User: Which surface of the ParE toxin, from the parDE type II toxin-antitoxin system, does this 88-residue minibinder cover?

Target: MSKPKGATYVVHFDAKVEKAYDQLKKGRSEERQLLKYLERAVDDLKLDPYSGTQIPQNLFPNYYMKRFSGPENLWKYDLPNGWRLIYMIAADEVRILAVLLEWMDHKNYEKRFGYKVR

Starting binder: SRAEQRRFRFLLAMFRGLGEADEEGRPATPEEDVRAIAGQLSPEDARAFEKFYRAQRPDWSGASFEEKLELLSSQLRSEEFEAFLERQ

Computed backbone of the complex, before any changes:
Amino acid sequence: MSKPKGATYVVHFDAKVEKAYDQLKKGRSEERQLLKYLERAVDDLKLDPYSGTQIPQNLFPNYYMKRFSGPENLWKYDLPNGWRLIYMIAADEVRILAVLLEWMDHKNYEKRFGYKVR
Amino acid sequence: SRAEQRRFRFLLAMFRGLGEADEEGRPATPEEDVRAIAGQLSPEDARAFEKFYRAQRPDWSGASFEEKLELLSSQLRSEEFEAFLERQ
Repeated sequence: MSKPKGATYVVHFDAKVEKAYDQLKKGRSEERQLLKYLERAVDDLKLDPYSGTQIPQNLFPNYYMKRFSGPENLWKYDLPNGWRLIYMIAADEVRILAVLLEWMDHKNYEKRFGYKVR
Repeated sequence: SRAEQRRFRFLLAMFRGLGEADEEGRPATPEEDVRAIAGQLSPEDARAFEKFYRAQRPDWSGASFEEKLELLSSQLRSEEFEAFLERQ
């Protein structure tokens, strides 16, 4: 069994992402449910940052290249009710960093990525 | 944009440079952390980072890696850091 890299940490890419995450805490039942999905996803990523599905680089939406400064990789983590969390991974010899970028419902996911990324 | 790329480089530099406890269980000092982070940056960015650090006077002595990462990541998202980057 290959040894995983060290501990995994999860951060938000920037202030806009953090503000969006914090707004869920102030929301109604739908927003609070999404927050629970995201909190579970964060817990899972802390245990295994590779638990999502890597998006092939030739399928990266131009939006991510511009908004997030050309990420070297993109991953999706499936949330309940068709939601997806998009994140990237940075790693070194000691530890792994999962960087949360965006989350969206199925409709917006298809608009952003198309059916090619399921 | 150039500013977004610069901010991301600072995030990575912090992640890669922040120290863990040494072999004897002693955590890196803030000065050691700042030097290590600066070492991950270009000379210009390193100088800017060190200047920002000294202006803010953050104290994370004894903090865990996660606590340091949260503190410094928060600084990257602050209005103070945004304004600082625009001046540089």

Reply: It covers a largely hydrophobic strand surface and the loops and helices around it. Binder helix 1 lays Phe8 against target Phe13 and Met88, and Phe15 against target Arg95, Ile96 and Leu97. Helix 4 covers target Tyr9 and reaches target Glu18. All structures and outcomes here come from computation rather than measurement. Each round edits the template, meaning the best binder so far.

User: Is the Glu4→Asp variant expected to keep, gain or lose binding?

Reply: Likely to keep it. Binder Glu4, in helix 1, only grazes target Arg67 and Ser69, and the shorter Asp grazes just Ser69. Neither seems to contribute much in this setting, and the template stays.

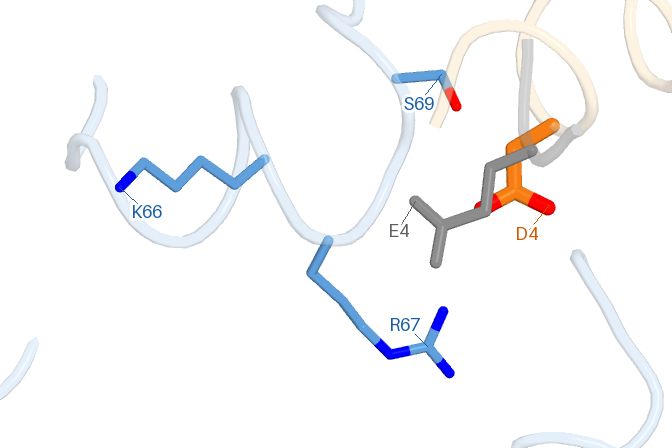
Glu4→Asp, with the old side chain gray, the new one orange, and target Lys66, Arg67 and Ser69 blue. These views use one predicted model apiece and draw its polar contacts as dashes; a bond that most other predictions lack is treated as absent in the text.

User: Does Phe15→Ile make this a weaker binder?

Reply: Yes, it is predicted to be weaker. The binder's ring rests on target Arg95, Ile96 and Leu97, whereas the Ile variant cannot be placed reliably. A shorter, branched side chain probably covers this patch poorly. Phe stays.

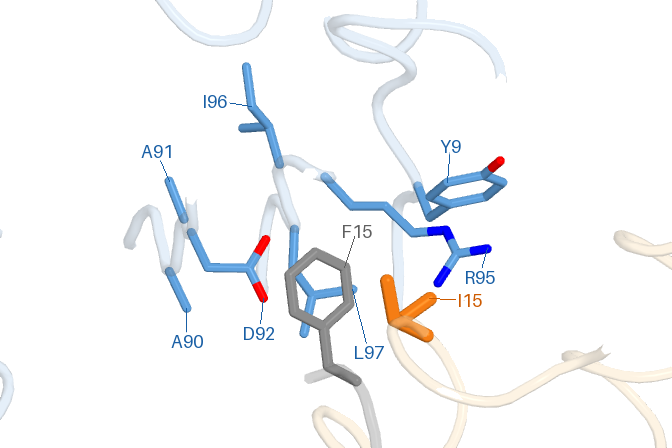
Phe15→Ile beside target Arg95, Ile96 and Leu97.

User: Tell me if Phe8→Trp + Leu11→Val + Phe15→Pro compromises binding.

Reply: Yes, predicted binding is compromised, and no dependable pose emerges. In the template, Phe8 and Phe15 both lie against the target, while Leu11 has no steady contact. Proline could disrupt helix 1 as well as removing a ring, but the edits cannot be judged separately. None is kept.

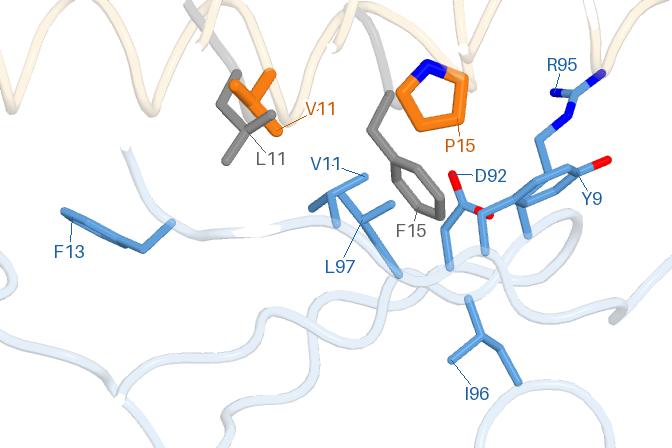
Phe15→Pro and Leu11→Val near target Val11, Phe13, Arg95 and Leu97.

User: After Phe8→Met, does binding go down?

Reply: No, predicted binding goes up by a large margin, and this becomes the template. Binder Met8 touches target Phe13 and Met88, just as Phe did. Elsewhere, binder Arg7 now lies against target Phe13 and Asp14, and binder Glu4 gains a backbone hydrogen bond to target Ser69, which binder Gln5 leaves. Flexible methionine may fit this hydrophobic spot better than a rigid ring, letting the helix settle.

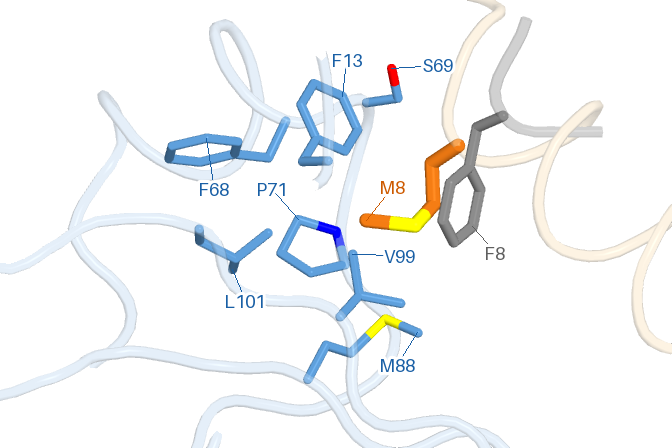
Phe8→Met among target Phe13, Phe68 and Met88.

User: Is Glu20→Asp + Ser64→Ile + Arg77→Pro worth synthesizing for tighter binding?

Reply: No, it is predicted to bind far worse, so the template stands. Binder Glu20 and Arg77 form salt bridges to target Lys3 and Glu18, respectively, while the binder's loop residue Ser64 has no lasting partner. The variant has no trustworthy pose. Proline cannot make a salt bridge and may distort helix 4, though its share of the loss is unknown.

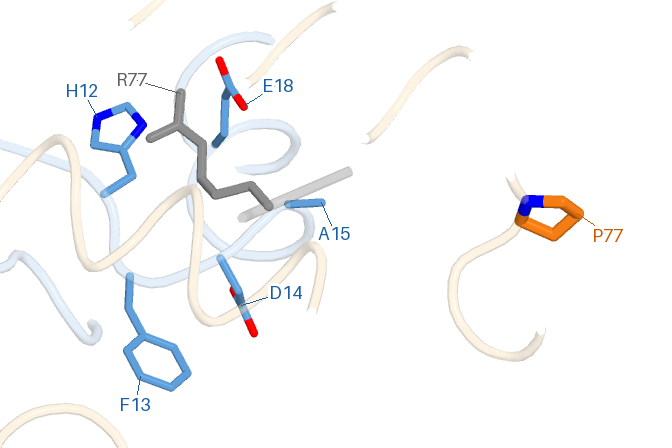
Arg77→Pro, with the variant laid onto the earlier pose, near target Asp14, Ala15 and Glu18.

User: Tag Glu4→Asp on the present template as better, worse or tie.

Reply: Better, by prediction, and it is carried forward. Binder Glu4 has a salt bridge to target Lys16 and a backbone hydrogen bond to target Ser69. Asp instead nestles against target Phe13 and Arg67 and pairs with the arginine's charge, despite sitting near the negative target Asp14. Binder Gln5 also gains contacts with target Lys66, Phe68 and Ser69. This edit ties in the first round, so its benefit appears to depend on binder Met8.

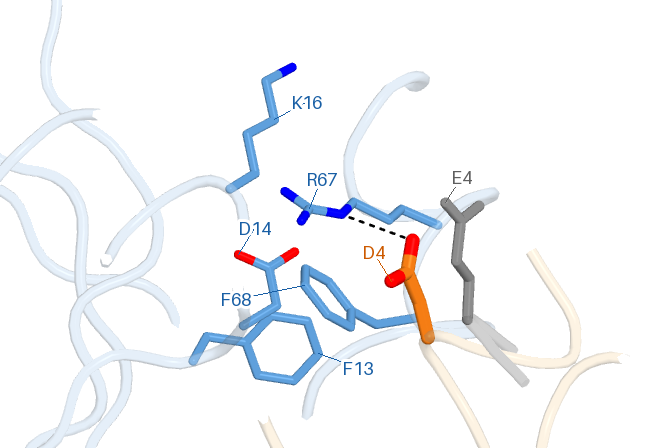
Glu4→Asp beside target Phe13, Asp14, Lys16 and Arg67.

User: Should I expect Glu23→Arg to keep, gain or lose binding?

Reply: It is expected to gain binding, and it joins the template. Binder Glu23, in helix 1, has no regular partner, whereas Arg forms a salt bridge with Asp92 in a target loop. Offering that acid a positive charge plausibly helps. Binder Leu12, Phe15 and Asp22 also gain packing against target Met88, Ala91 and Arg95, respectively.

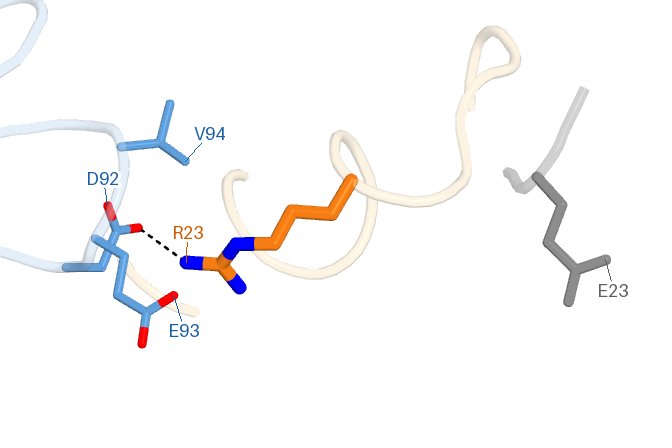
Glu23→Arg, with the old binder laid onto the new pose, near target Asp92, Glu93 and Val94.

User: Does Asp4→Glu + Met8→Phe + Ser61→Glu weaken the binder?

Reply: Yes, it is predicted to be far weaker and is dropped. Binder Glu4 keeps the salt bridge to target Arg67 but leaves target Phe13, and binder Phe8 touches target Ser69 in place of Phe68. Binder loop position 61 makes no steady contact either way. Undoing two earlier gains is the likely cause.

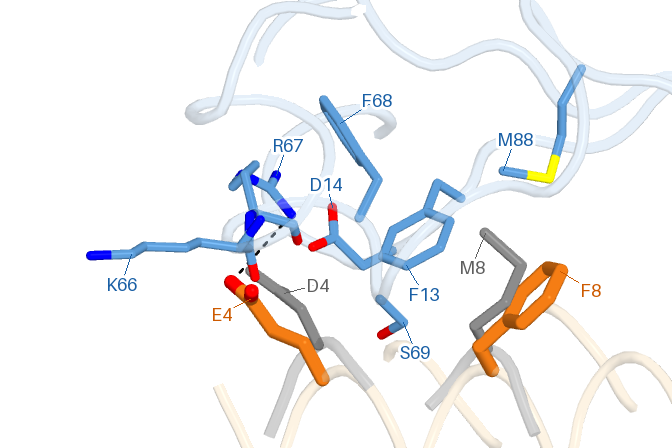
Asp4→Glu and Met8→Phe near target Phe13, Arg67, Phe68 and Met88.

User: Tell me whether Gln40→Phe compromises binding.

Reply: No, predicted binding is intact. Neither side chain at this binder helix 2 position engages the target, so the ring seems to have nothing to grip. The template is unchanged.

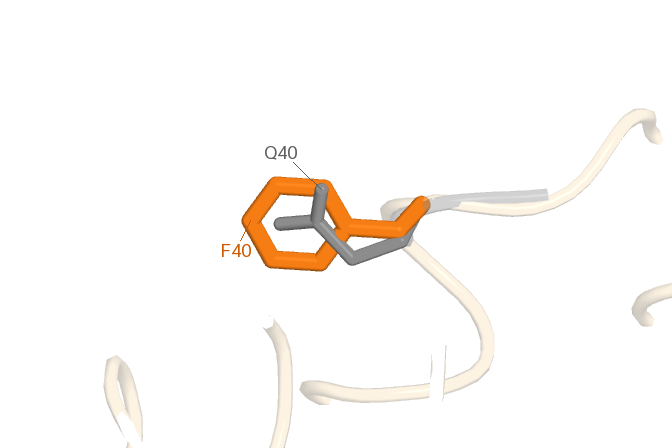
Gln40→Phe, with no target residue close enough to draw.

User: With Phe15→Tyr, does binding drop?

Reply: Yes, predicted binding drops, so Phe stays. Tyr hydrogen-bonds to the backbone of target Arg95 and Ile96 but gives up packing against target Ala90 and Ala91. Binder Asp22 also loses its salt bridge to target Arg95, and binder Leu12 leaves target Met88. Accommodating the hydroxyl may cost more than its bonds return.

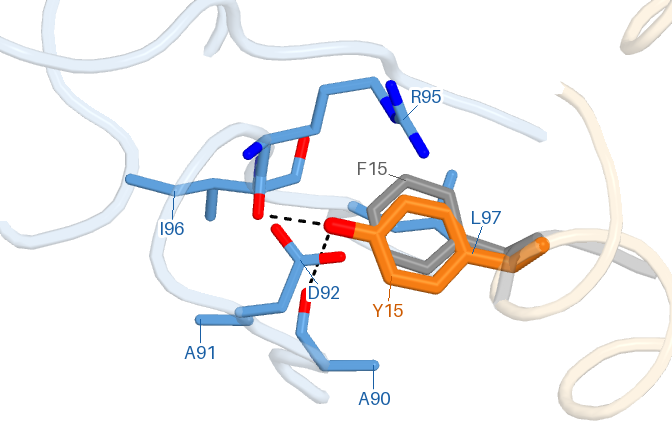
Phe15→Tyr among target Ala90, Ala91, Arg95 and Ile96.

User: If I want tighter binding, is Arg7→Trp + Phe15→Leu + Ser73→Phe worth making?

Reply: No, it is expected to bind far worse and is set aside. In the template, Arg7 leans on target Phe13 and Asp14, Phe15 fills the patch by target Leu97, and Ser73 skims target Val11. The variant's placement is uncertain. The loss fits the other replacements of binder Phe15, but either new bulky ring could also interfere.

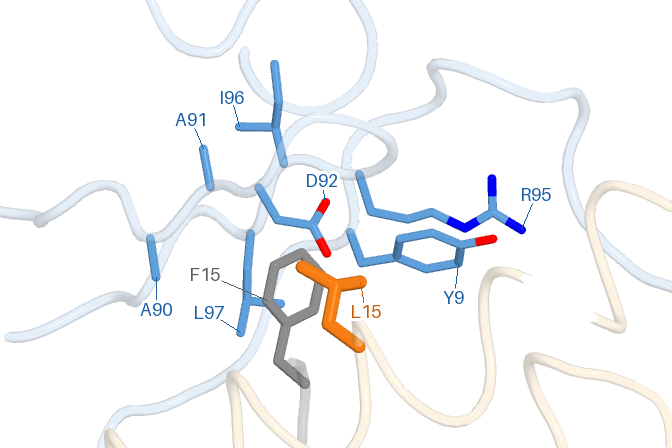
Phe15→Leu near target Ala90, Ala91, Arg95 and Leu97.

User: Better, worse or tie for Pro58→Ile?

Reply: A predicted tie. This binder loop position has no consistent target contact before or after, and the template keeps Pro.

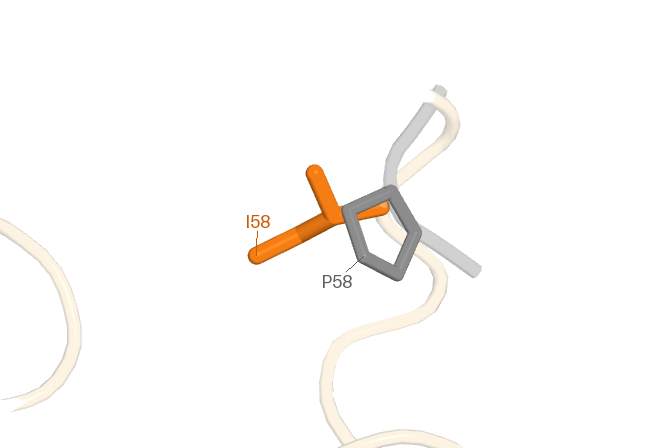
Pro58→Ile, with no target residue within drawing range.

User: Is Ser73→Ala likely to keep, gain or lose binding?

Reply: It is expected to keep it. Binder Ser73, in helix 4, only brushes target Val11, while Ala rests against it. That small nonpolar contact brings no evident gain, so Ser stays.

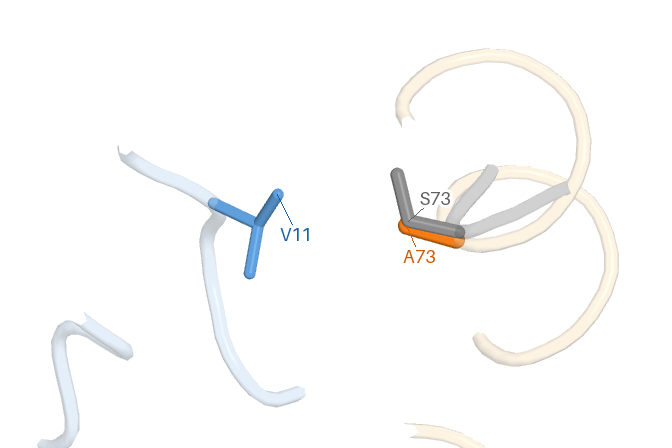
Ser73→Ala beside target Val11.

User: Does Ala21→Met make binding weaker?

Reply: No, predicted binding is about the same. Although this position is in binder helix 1, even the longer Met finds no steady target partner. The template keeps Ala.

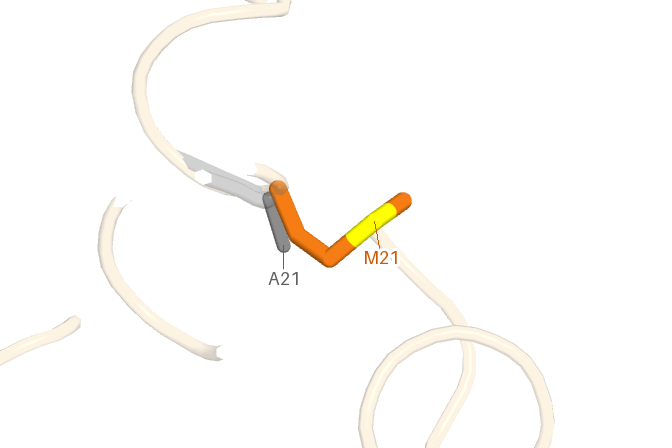
Ala21→Met, with no target residue near enough to show.

User: Tell me if Ala3→Val + Met14→Ile + Glu24→Arg harms binding.

Reply: It doesn't; it strengthens predicted binding, and all three edits enter the template. None of these helix 1 positions holds a target contact before or after. The only new feature is binder Arg23 lying near the likewise positive target Arg95. The contacts don't explain the gain, and no single edit can take the credit.

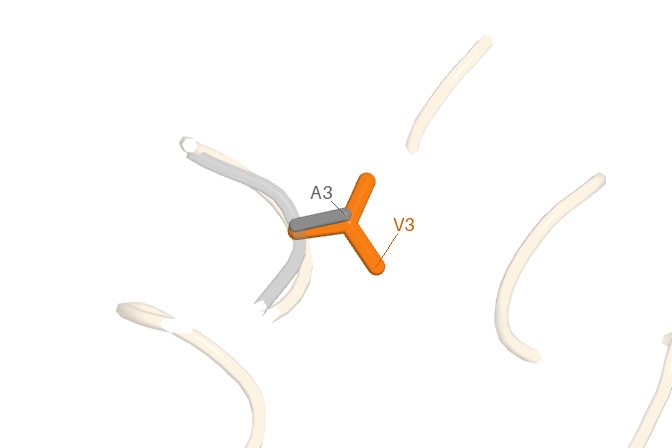
Ala3→Val, with no target residue close enough to draw.

User: Does binding go down after Asp4→Glu alone?

Reply: Yes, it goes down in the prediction, so Asp stays. Glu gains a backbone hydrogen bond to target Ser69 but loses the packing against target Phe13 and Arg67, along with the salt bridge. Binder Ser1 also loses its backbone hydrogen bond to target Arg67. With binder Met8 present, the shorter acid seems to fit better.

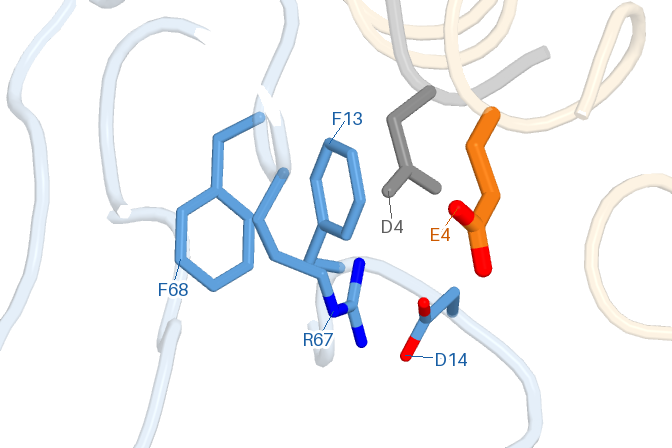
Asp4→Glu near target Phe13, Asp14, Arg67 and Phe68.

User: Would Leu11→Lys + Phe65→Trp + Leu69→Tyr be worth synthesizing for a tighter binder?

Reply: No, predicted binding is far worse, and the template stands. Binder Leu11 now sits on target Val11 and Val99, while binder Phe65 and Leu69 cover target Tyr9. The variant yields no convincing pose. Burying a lysine charge or crowding this surface with larger rings could each be responsible.

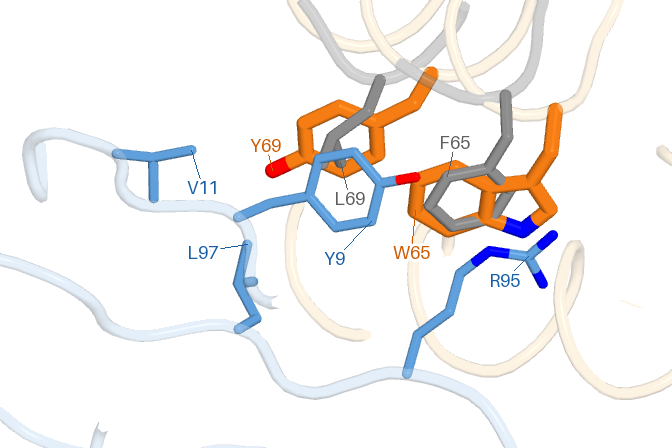
Phe65→Trp and Leu69→Tyr near target Tyr9, Val11, Arg95 and Leu97.

User: Tag Arg7→Leu + Asp22→Ser + Arg77→Tyr as better, worse or tie.

Reply: Worse, by a large predicted margin, so none is kept. Binder Leu7 still touches target Phe13 and Asp14. However, binder Ser22 offers target Arg95 a hydrogen bond in place of a salt bridge, and binder Tyr77 touches target Glu18 without pairing its charge. Binder Asp4 also loses packing. The missing salt bridges are a plausible cause, though neither is tested alone.

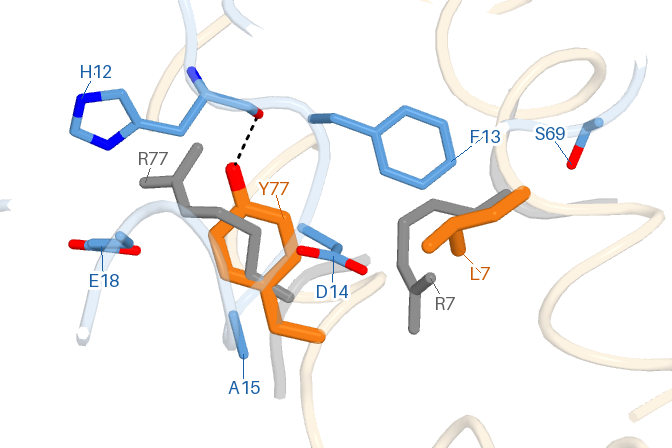
Arg77→Tyr and Arg7→Leu near target His12, Phe13, Asp14 and Glu18.

User: Is Arg47→Glu expected to keep, gain or lose binding?

Reply: Likely to keep it. This binder helix 3 position has no stable target contact with either charge, and the template stays.

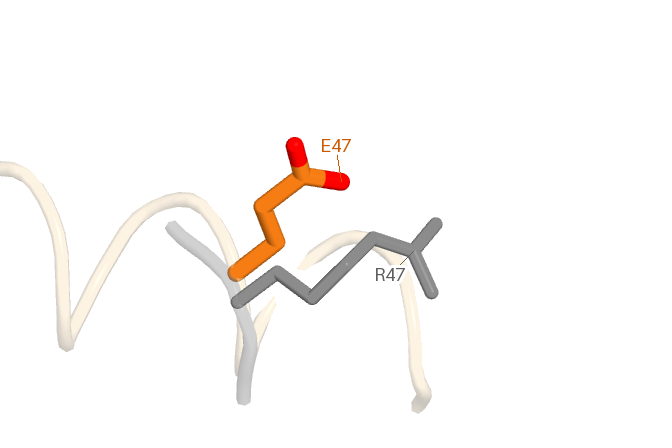
Arg47→Glu, with no target residue near enough to show.

User: Which design is best overall?

Reply: The template carrying Ala3→Val + Glu4→Asp + Phe8→Met + Met14→Ile + Glu23→Arg + Glu24→Arg. It is predicted to bind far better than the start, with a confidently modelled interface.

Final binder: SRVDQRRMRFLLAIFRGLGEADRRGRPATPEEDVRAIAGQLSPEDARAFEKFYRAQRPDWSGASFEEKLELLSSQLRSEEFEAFLERQ

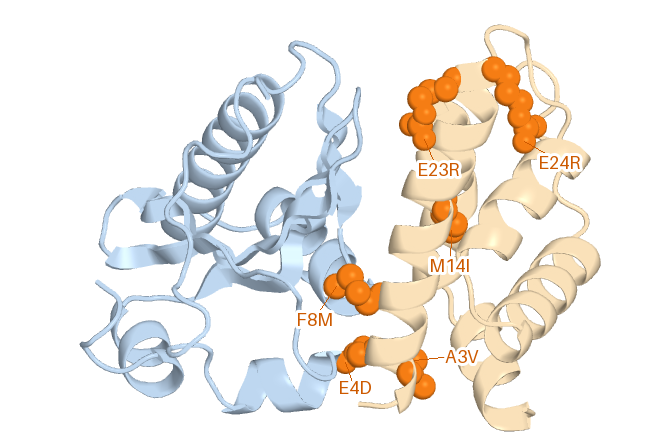
The whole final complex, with the target pale blue, the binder pale orange and side chains that differ from the start as orange spheres.

User: What does this target want from a binder?

Reply: The predictions favor a closely fitted hydrophobic center. On binder helix 1, that means flexible Met8 against target Phe13, Phe68 and Met88, and Phe15 on the patch from target Ala90 to Leu97. Binder Leu11, Phe65 and Leu69 extend the nonpolar cover over target Tyr9 and Val11, although they are only tested together.

Around that center, the predictions favor complementary charges: binder Asp4 for target Arg67, once methionine is at position 8, and binder Arg23 for target Asp92. Combined edits also suggest keeping binder Asp22 for target Arg95 and binder Arg77 for target Glu18.

They argue against Phe at binder position 8 and Ile or Tyr at 15. Less directly, they discourage proline in the contacting helices, and added charge or bulk on the nonpolar face. Single edits away from the interface bring no predicted gain.